Target, the bacterial UPF0235 protein J7497_12175: MAHENIRGNILNVRVTPRASSNRIQVIEQPDGTQLIRVYVTVPPEDGKANDAVIKLLAKELDIAQSSLTILSGHTSRNKKIRML

Starting nanobody: EVQLVESGGGLVQTGDSLRLSCAASGSTFNIDISAWFRQAPGKQRELVARVYHKGKKYYADFAKVRFTISRDTAKQTVYLQMSSLRPEDTAVYYCAVNQGRTEYWGQGTQVTVSS

A model of the two together, with the target as the first chain:
């Protein structure tokens, strides 16, 4: 499950909008960091993907959406998201 | 506003146990994540464990066997039970909570494990 694998409090997220399903994949990188691939079915426009990413992450982590904050990449597929 | 006070740190020997406490006071409603972090000299601060509002727990790999996080919601206190302590566990231990987008951090408590 995604929440058992996510360890940092700044999440490196790569978003794929217009995906066939909403899903999360945690990728362990060779340097010891994690890349979190987040797939959302919604189109990428004007915050729709951002809202869907936050909703999906919060659901998978079983936390409030307000516990996740996009720090950078609001208009980018590559986002940094703060979680305690 | 939330205030956090850690206690329970100290100097112990390899193999000892310690229980850290983090008492929260103030406007503590809707705290979602409670966590322990640690920072050893010359290292980056690292997550030790989380407990989520609904009780699910996460542990860093180094903590999975030897440490237990828990929360007493009546006392608004988060605990870290540490067992089989090693010199590598020497660090300042910080508790932290979030309330929405706001994070609150304690001042830290020193844990020193001698060989």
């Amino acid at each position: 499950m995604a929440h058992e694998n996510i360890r940092g409090n700044i999440l490196n997220v790569r978003v794929t909008p217009r995906a066939s399903s909403n899903r999360i994949q945690v990728i362990e990188q060779p340097d010891g960091t994690q890349l979190i691939r987040v797939y959302v079915t919604v189109p990428p426009e004007d915050g729709k993907a951002n809202d869907a990413v936050i909703k999906l992450l919060a659901k998978e982590l079983d936390i409030a959406q307000s516990s996740l904050t996009i720090l950078s990449g609001h208009t980018s597929r590559n986002k940094k998201i703060r979680m305690l | 506003e939330v205030q956090l006070v850690e206690s329970g740190g100290g100097l112990v020997q390899t193999g000892d146990s310690l229980r850290l406490s983090c008492a929260a006071s103030g406007s503590t409603f809707n705290i979602d994540i409670s966590a322990w972090f640690r920072q050893a000299p010359g290292k980056q601060r690292e997550l030790v464990a989380r407990v989520y509002h609904k009780g699910k727990k996460y542990y860093a790999d180094f903590a999975k066997v030897r440490f237990t996080i828990s929360r007493d919601t009546a006392k608004q206190t988060v605990y870290l039970q540490m067992s089989s302590l090693r010199p590598e566990d020497t660090a300042v231990y910080y508790c932290a909570v979030n309330q929405g987008r706001t994070e609150y951090w304690g001042q830290g408590t020193q844990v020193t494990v001698s060989s």

The site includes the target's N-terminal loop, the stretch from Leu61 to Thr69, and Arg82, Met83 and Leu84 at the chain's end. All structures and outcomes here are computed, not measured. Every mutation is in the nanobody, which is numbered sequentially rather than by an antibody scheme. The starting design is the first running best.

## Trial 1

Arg101Ile and Glu103Gln change CDR3. Arg101 grazes target Ser66 and Thr69, while Glu103 forms a salt bridge with target Arg82 and rests against Leu84. The pair comes out far behind in the prediction, with no reliable binding pose. Losing the salt bridge may matter, but the two effects cannot be separated.

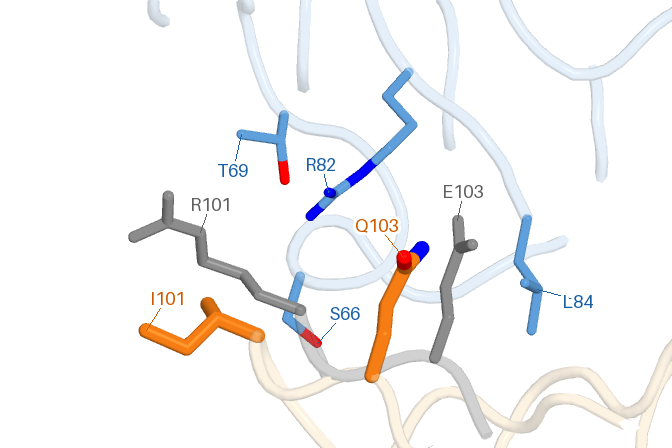
Arg101Ile and Glu103Gln near target Ser66, Thr69, Arg82 and Leu84, with old side chains gray, new ones orange and target residues blue. Only one of the repeated predictions is pictured each time, with dashes for its possible hydrogen bonds; a bond that most other predictions lack is treated as absent in the text.

## Trial 2

Ala96Asn replaces a CDR3 methyl group that packs against target Leu84. The prediction puts it far behind and cannot place the nanobody confidently. A larger, polar amide probably fits poorly against the leucine.

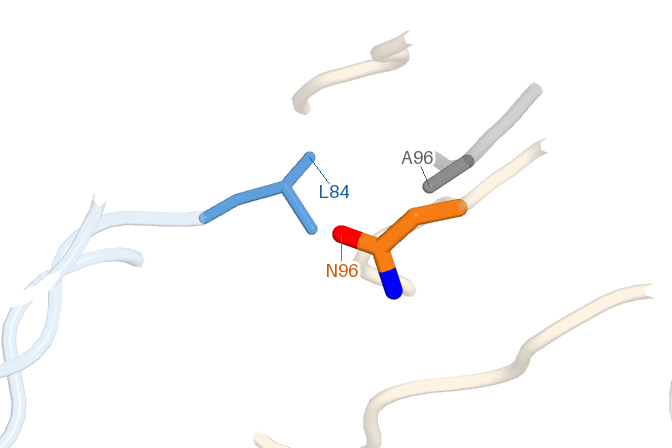
Ala96Asn beside target Leu84.

## Trial 3

Asn98Glu alters a CDR3 residue hydrogen-bonded to target Ser67. It falls far behind the running best, and no dependable pose emerges. Glutamate is longer, charged and unable to donate a hydrogen bond, any of which could upset this contact.

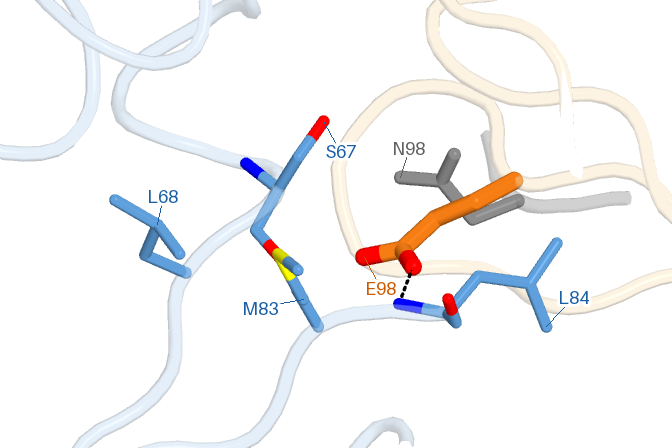
Asn98Glu with target Ser67, Leu68, Met83 and Leu84.

## Trial 4

Lys56Ser shortens a CDR2 side chain lying against target His3. The two designs come out about level in the prediction. Serine keeps that contact and adds a hydrogen bond to it, while contact with target Met83 passes from nanobody Arg50 to Ile33. The lysine's charge seems dispensable, and Lys56 stays.

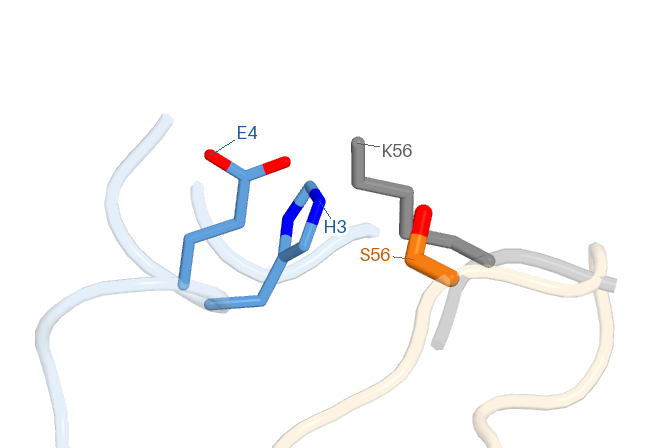
Lys56Ser near target His3 and Glu4.

## Trial 5

Asp32Glu lengthens a CDR1 residue that touches target Ile63 and hydrogen-bonds to Ser67 and the Ala64 backbone. This design comes out behind. Glutamate keeps the Ala64 bond and leans on that residue, but loses Ile63 and Ser67. Nanobody Ile33 also leaves target Ile63, and nanobody Arg50 leaves target Met83. The shorter acid apparently has the reach to make both hydrogen bonds.

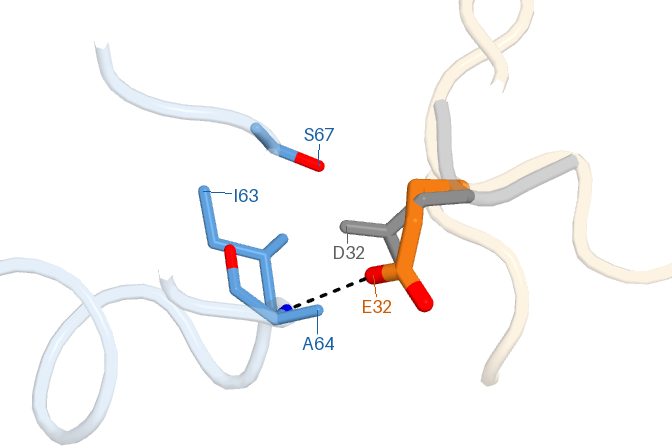
Asp32Glu with target Ile63, Ala64 and Ser67.

## Trial 6

Arg50Asp reverses a charge in CDR2. Arg50 hydrogen-bonds to the backbone of target Ile6, Gly8 and Leu84 and packs against Met83. In the prediction the variant lands far behind, its pose uncertain. Arginine can donate to several backbone oxygens at once, which a short, negative aspartate cannot do.

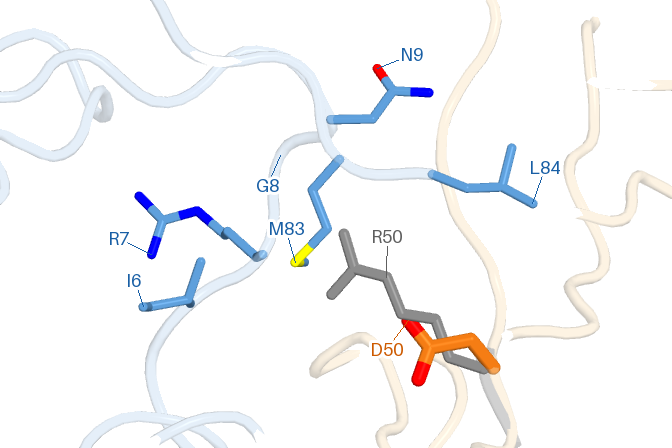
Arg50Asp, overlaid on the earlier pose, among target Ile6, Gly8, Met83 and Leu84.

## Trial 7

Arg50Tyr and Lys56His put rings in place of the arginine that bonds to the target backbone and the lysine beside target His3. Together they come out far behind, without a trustworthy pose. Since position 56 tolerates serine, losing the arginine is the likelier cause, though this is not isolated.

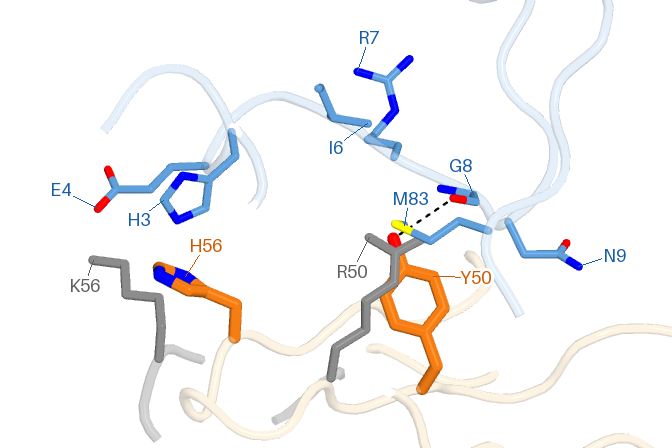
Arg50Tyr and Lys56His near target His3, Ile6, Gly8 and Met83.

## Trial 8

Gly100Ala adds a methyl group where CDR3 only brushes target Ser66 and Ser67. The result is far behind in the prediction, with no settled pose. Such light contacts do not explain it; the loop may need a backbone shape that glycine allows.

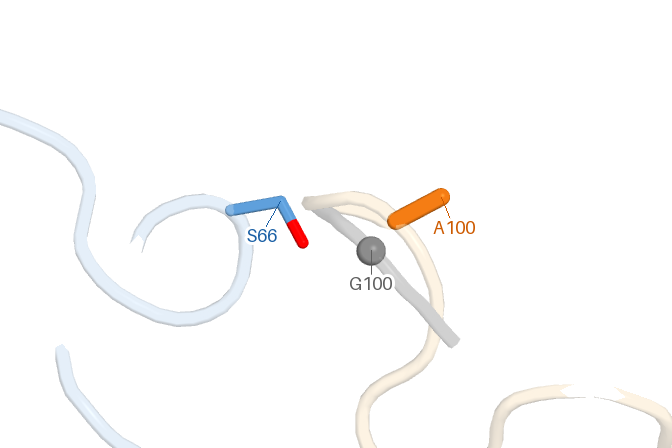
Gly100Ala beside target Ser66.

## Trial 9

Glu103Ser removes the CDR3 acid that pairs with target Arg82 and touches Leu84. It comes out behind the running best. Serine hydrogen-bonds to Arg82 but no longer reaches Leu84, and nanobody Asn98 loses its bond to target Ser67. Despite new contacts elsewhere with target His3, Ser67 and Met83, a small neutral group seems an incomplete substitute for glutamate.

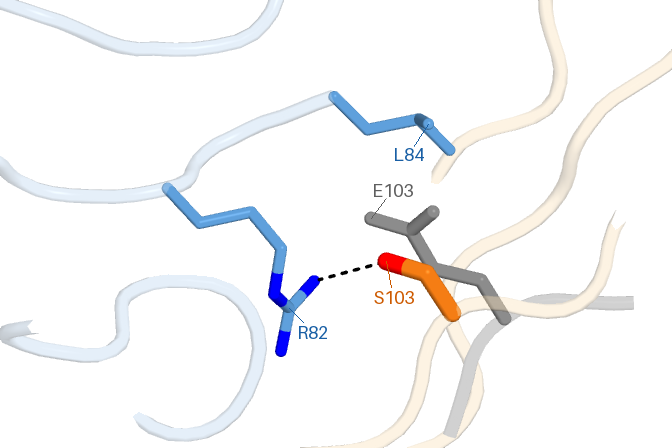
Glu103Ser with target Arg82 and Leu84.

## Trial 10

Ile33Pro in CDR1 accompanies Tyr52Phe in CDR2. Both original residues pack against target Ile63, and Ile33 also meets Leu84. The prediction leaves this pair far behind and finds no convincing pose. Proline could distort the backbone and weaken the hydrophobic packing, but this trial alone cannot assign the cause.

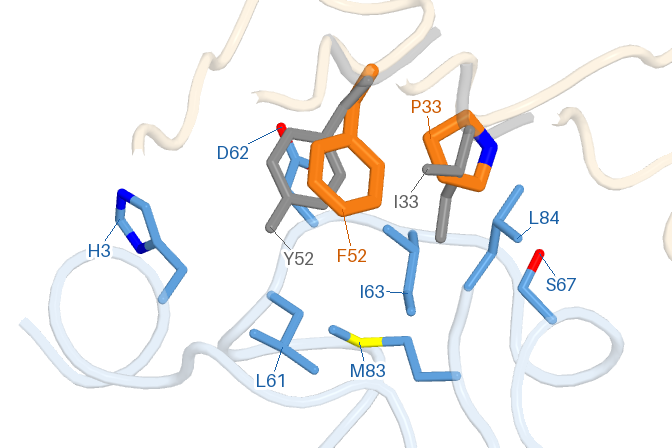
Ile33Pro and Tyr52Phe, overlaid on the earlier pose, near target Ile63, Met83 and Leu84.

## Trial 11

Lys56Tyr puts an aromatic ring where lysine lies against target His3. It comes out ahead in the prediction and becomes the running best. Tyrosine keeps the His3 contact, nanobody Arg101 settles against target Ser66, and nanobody Tyr58 leaves target Ile6. A broad ring may cover the histidine better than lysine or serine does.

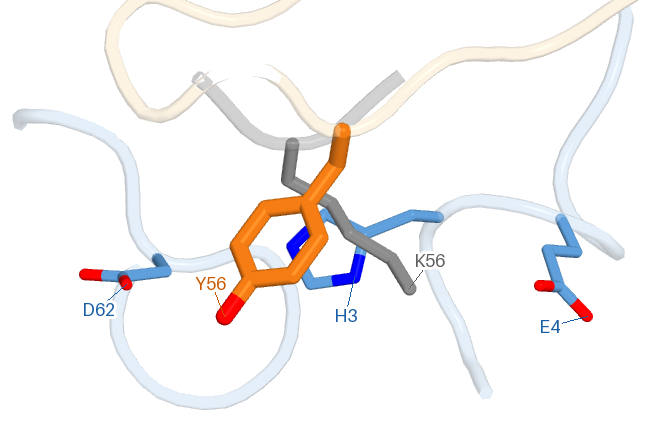
Lys56Tyr near target His3, Glu4 and Asp62.

## Trial 12

Tyr52Phe and Tyr58His change two CDR2 rings. In the running best, Tyr52 touches target His3 and Ile63, and Tyr58 touches target Glu4 and Arg7. The pair comes out ahead, and both mutations are carried forward.

Phe52 packs against target Leu61, Ile63 and Met83, a nonpolar patch that plausibly suits a ring without a hydroxyl. His58 hydrogen-bonds to the backbone of target Ala2 and Glu4 and rests on Asn5 and Ile6. Nanobody Leu47 and Tyr56 gain contacts with target Gly8 and Ala2 respectively, though nanobody Arg45 now sits near the like-charged target Arg82. Neither mutation can be credited alone, but Phe52's presence here points to proline as the trouble in trial 10.

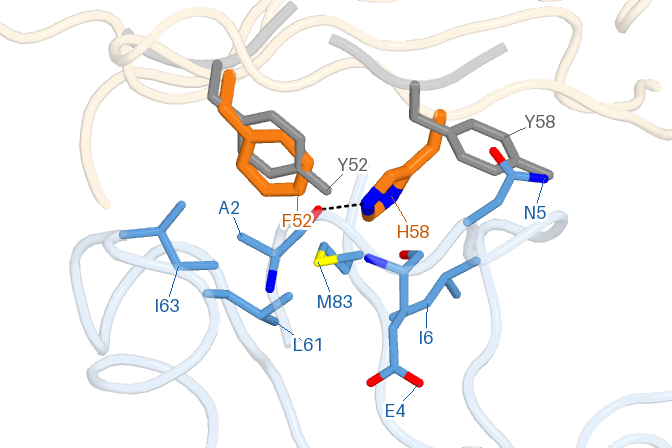
Tyr52Phe and Tyr58His with target Ala2, Glu4, Asn5, Ile6, Leu61, Ile63 and Met83.

## Trial 13

Arg50Ser and Gly100Asn replace the arginine bonded to the target backbone and the glycine skimming target Ser66 and Ser67. This variant comes out far behind, with no credible pose. Either mutation could be responsible, since each position has already fared poorly when changed alone.

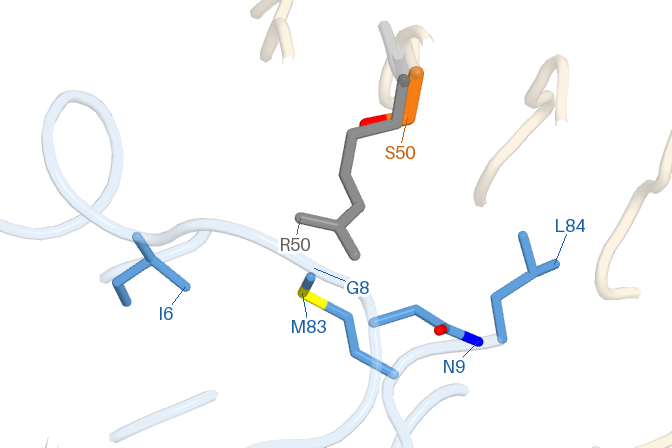
Arg50Ser among target Ile6, Gly8, Asn9, Met83 and Leu84.

## Trial 14

Tyr56Met is paired with Ala96Leu. Tyr56 covers target Ala2 and His3, and Ala96 meets target Leu84. The prediction places the pair far behind. The pose shifts, leaving Met56 just grazing target Glu4. Leu96 still touches Leu84, but nanobody Phe37 loses that residue and nanobody Leu47 loses target Gly8. Crowding at position 96 would fit the asparagine result, although losing the tyrosine ring may contribute.

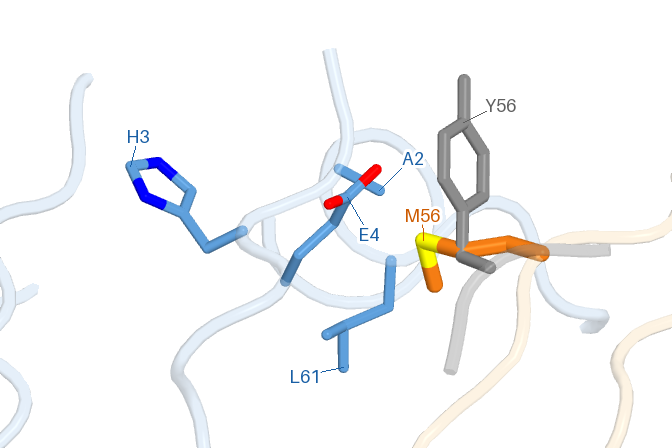
Tyr56Met near target Ala2, His3, Glu4 and Leu61.

## Trial 15

Phe52Trp enlarges the ring seated against target Leu61, Ile63 and Met83. It ends up far behind in the prediction, which offers no reliable pose. The double ring is probably too bulky for a space that accepts phenylalanine or tyrosine.

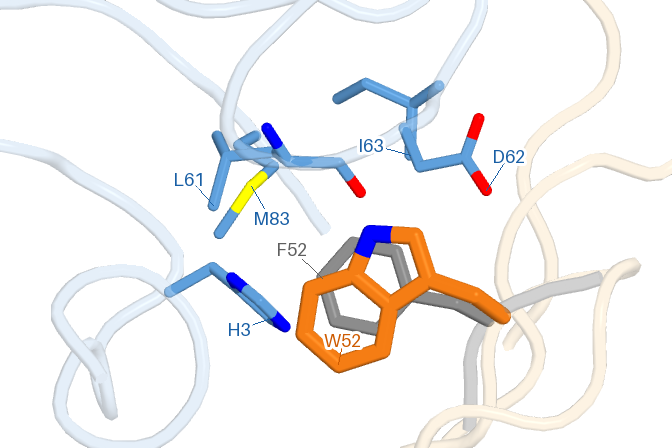
Phe52Trp with target Leu61, Ile63 and Met83.

## Trial 16

Arg50Lys and Tyr59His both fall in CDR2. Arg50 bonds to the backbone of target Ile6, Gly8 and Leu84 and touches Met83, while Tyr59's own backbone bonds to target Asn5. The pair comes out far behind. Lysine keeps the Gly8 and Leu84 bonds but loses Ile6 and Met83, and His59 makes no stable contact. Neighboring contacts are both gained and lost. Positive charge alone may not replace arginine's branched head, though His59 could share the blame.

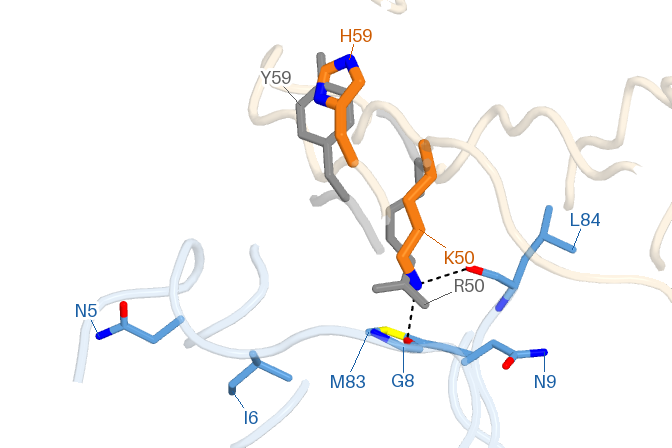
Arg50Lys and Tyr59His near target Asn5, Ile6, Gly8, Met83 and Leu84.

## The overall best

The design from trial 12, carrying Tyr52Phe, Lys56Tyr and Tyr58His, comes out far ahead of the start and has a confidently predicted interface.

Final sequence: EVQLVESGGGLVQTGDSLRLSCAASGSTFNIDISAWFRQAPGKQRELVARVFHKGYKHYADFAKVRFTISRDTAKQTVYLQMSSLRPEDTAVYYCAVNQGRTEYWGQGTQVTVSS

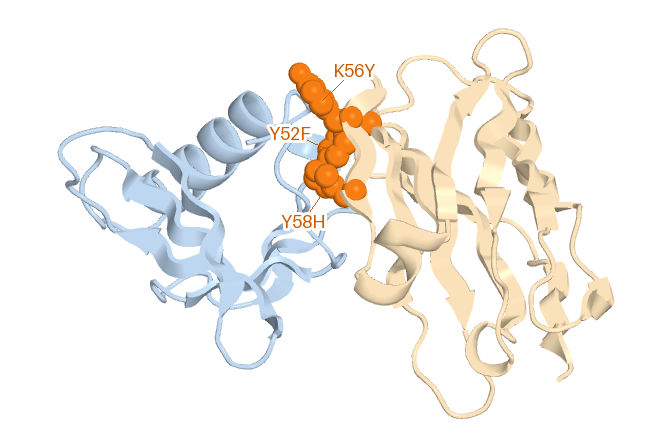
The whole final complex, target pale blue and nanobody pale orange, with side chains that differ from the start as orange spheres.

## What this target wants

The predictions favor an arginine at nanobody position 50, bridging the backbone of target Ile6, Gly8 and Leu84. Around it they favor closely fitted nonpolar side chains: Phe52 against target Leu61, Ile63 and Met83, and Ile33 and a small Ala96 against target Leu84. Along the target's N-terminal loop, the preferred design sets Tyr56 against His3 and uses His58 to hydrogen-bond to the backbone. The gain from Phe52 and His58 is known only as a pair.

Polar contacts appear to need the right length and charge, with nanobody Asp32 and Asn98 at target Ser67, and nanobody Glu103 at target Arg82. Nanobody Lys54 and Asp61 also form modelled salt bridges with target Asp62 and Arg7 respectively, but neither position is tested.

The predictions disfavor replacing Arg50 or Gly100, enlarging Ala96, and placing tryptophan at 52, glutamate at 32 or 98, serine at 103 or, probably, proline at 33.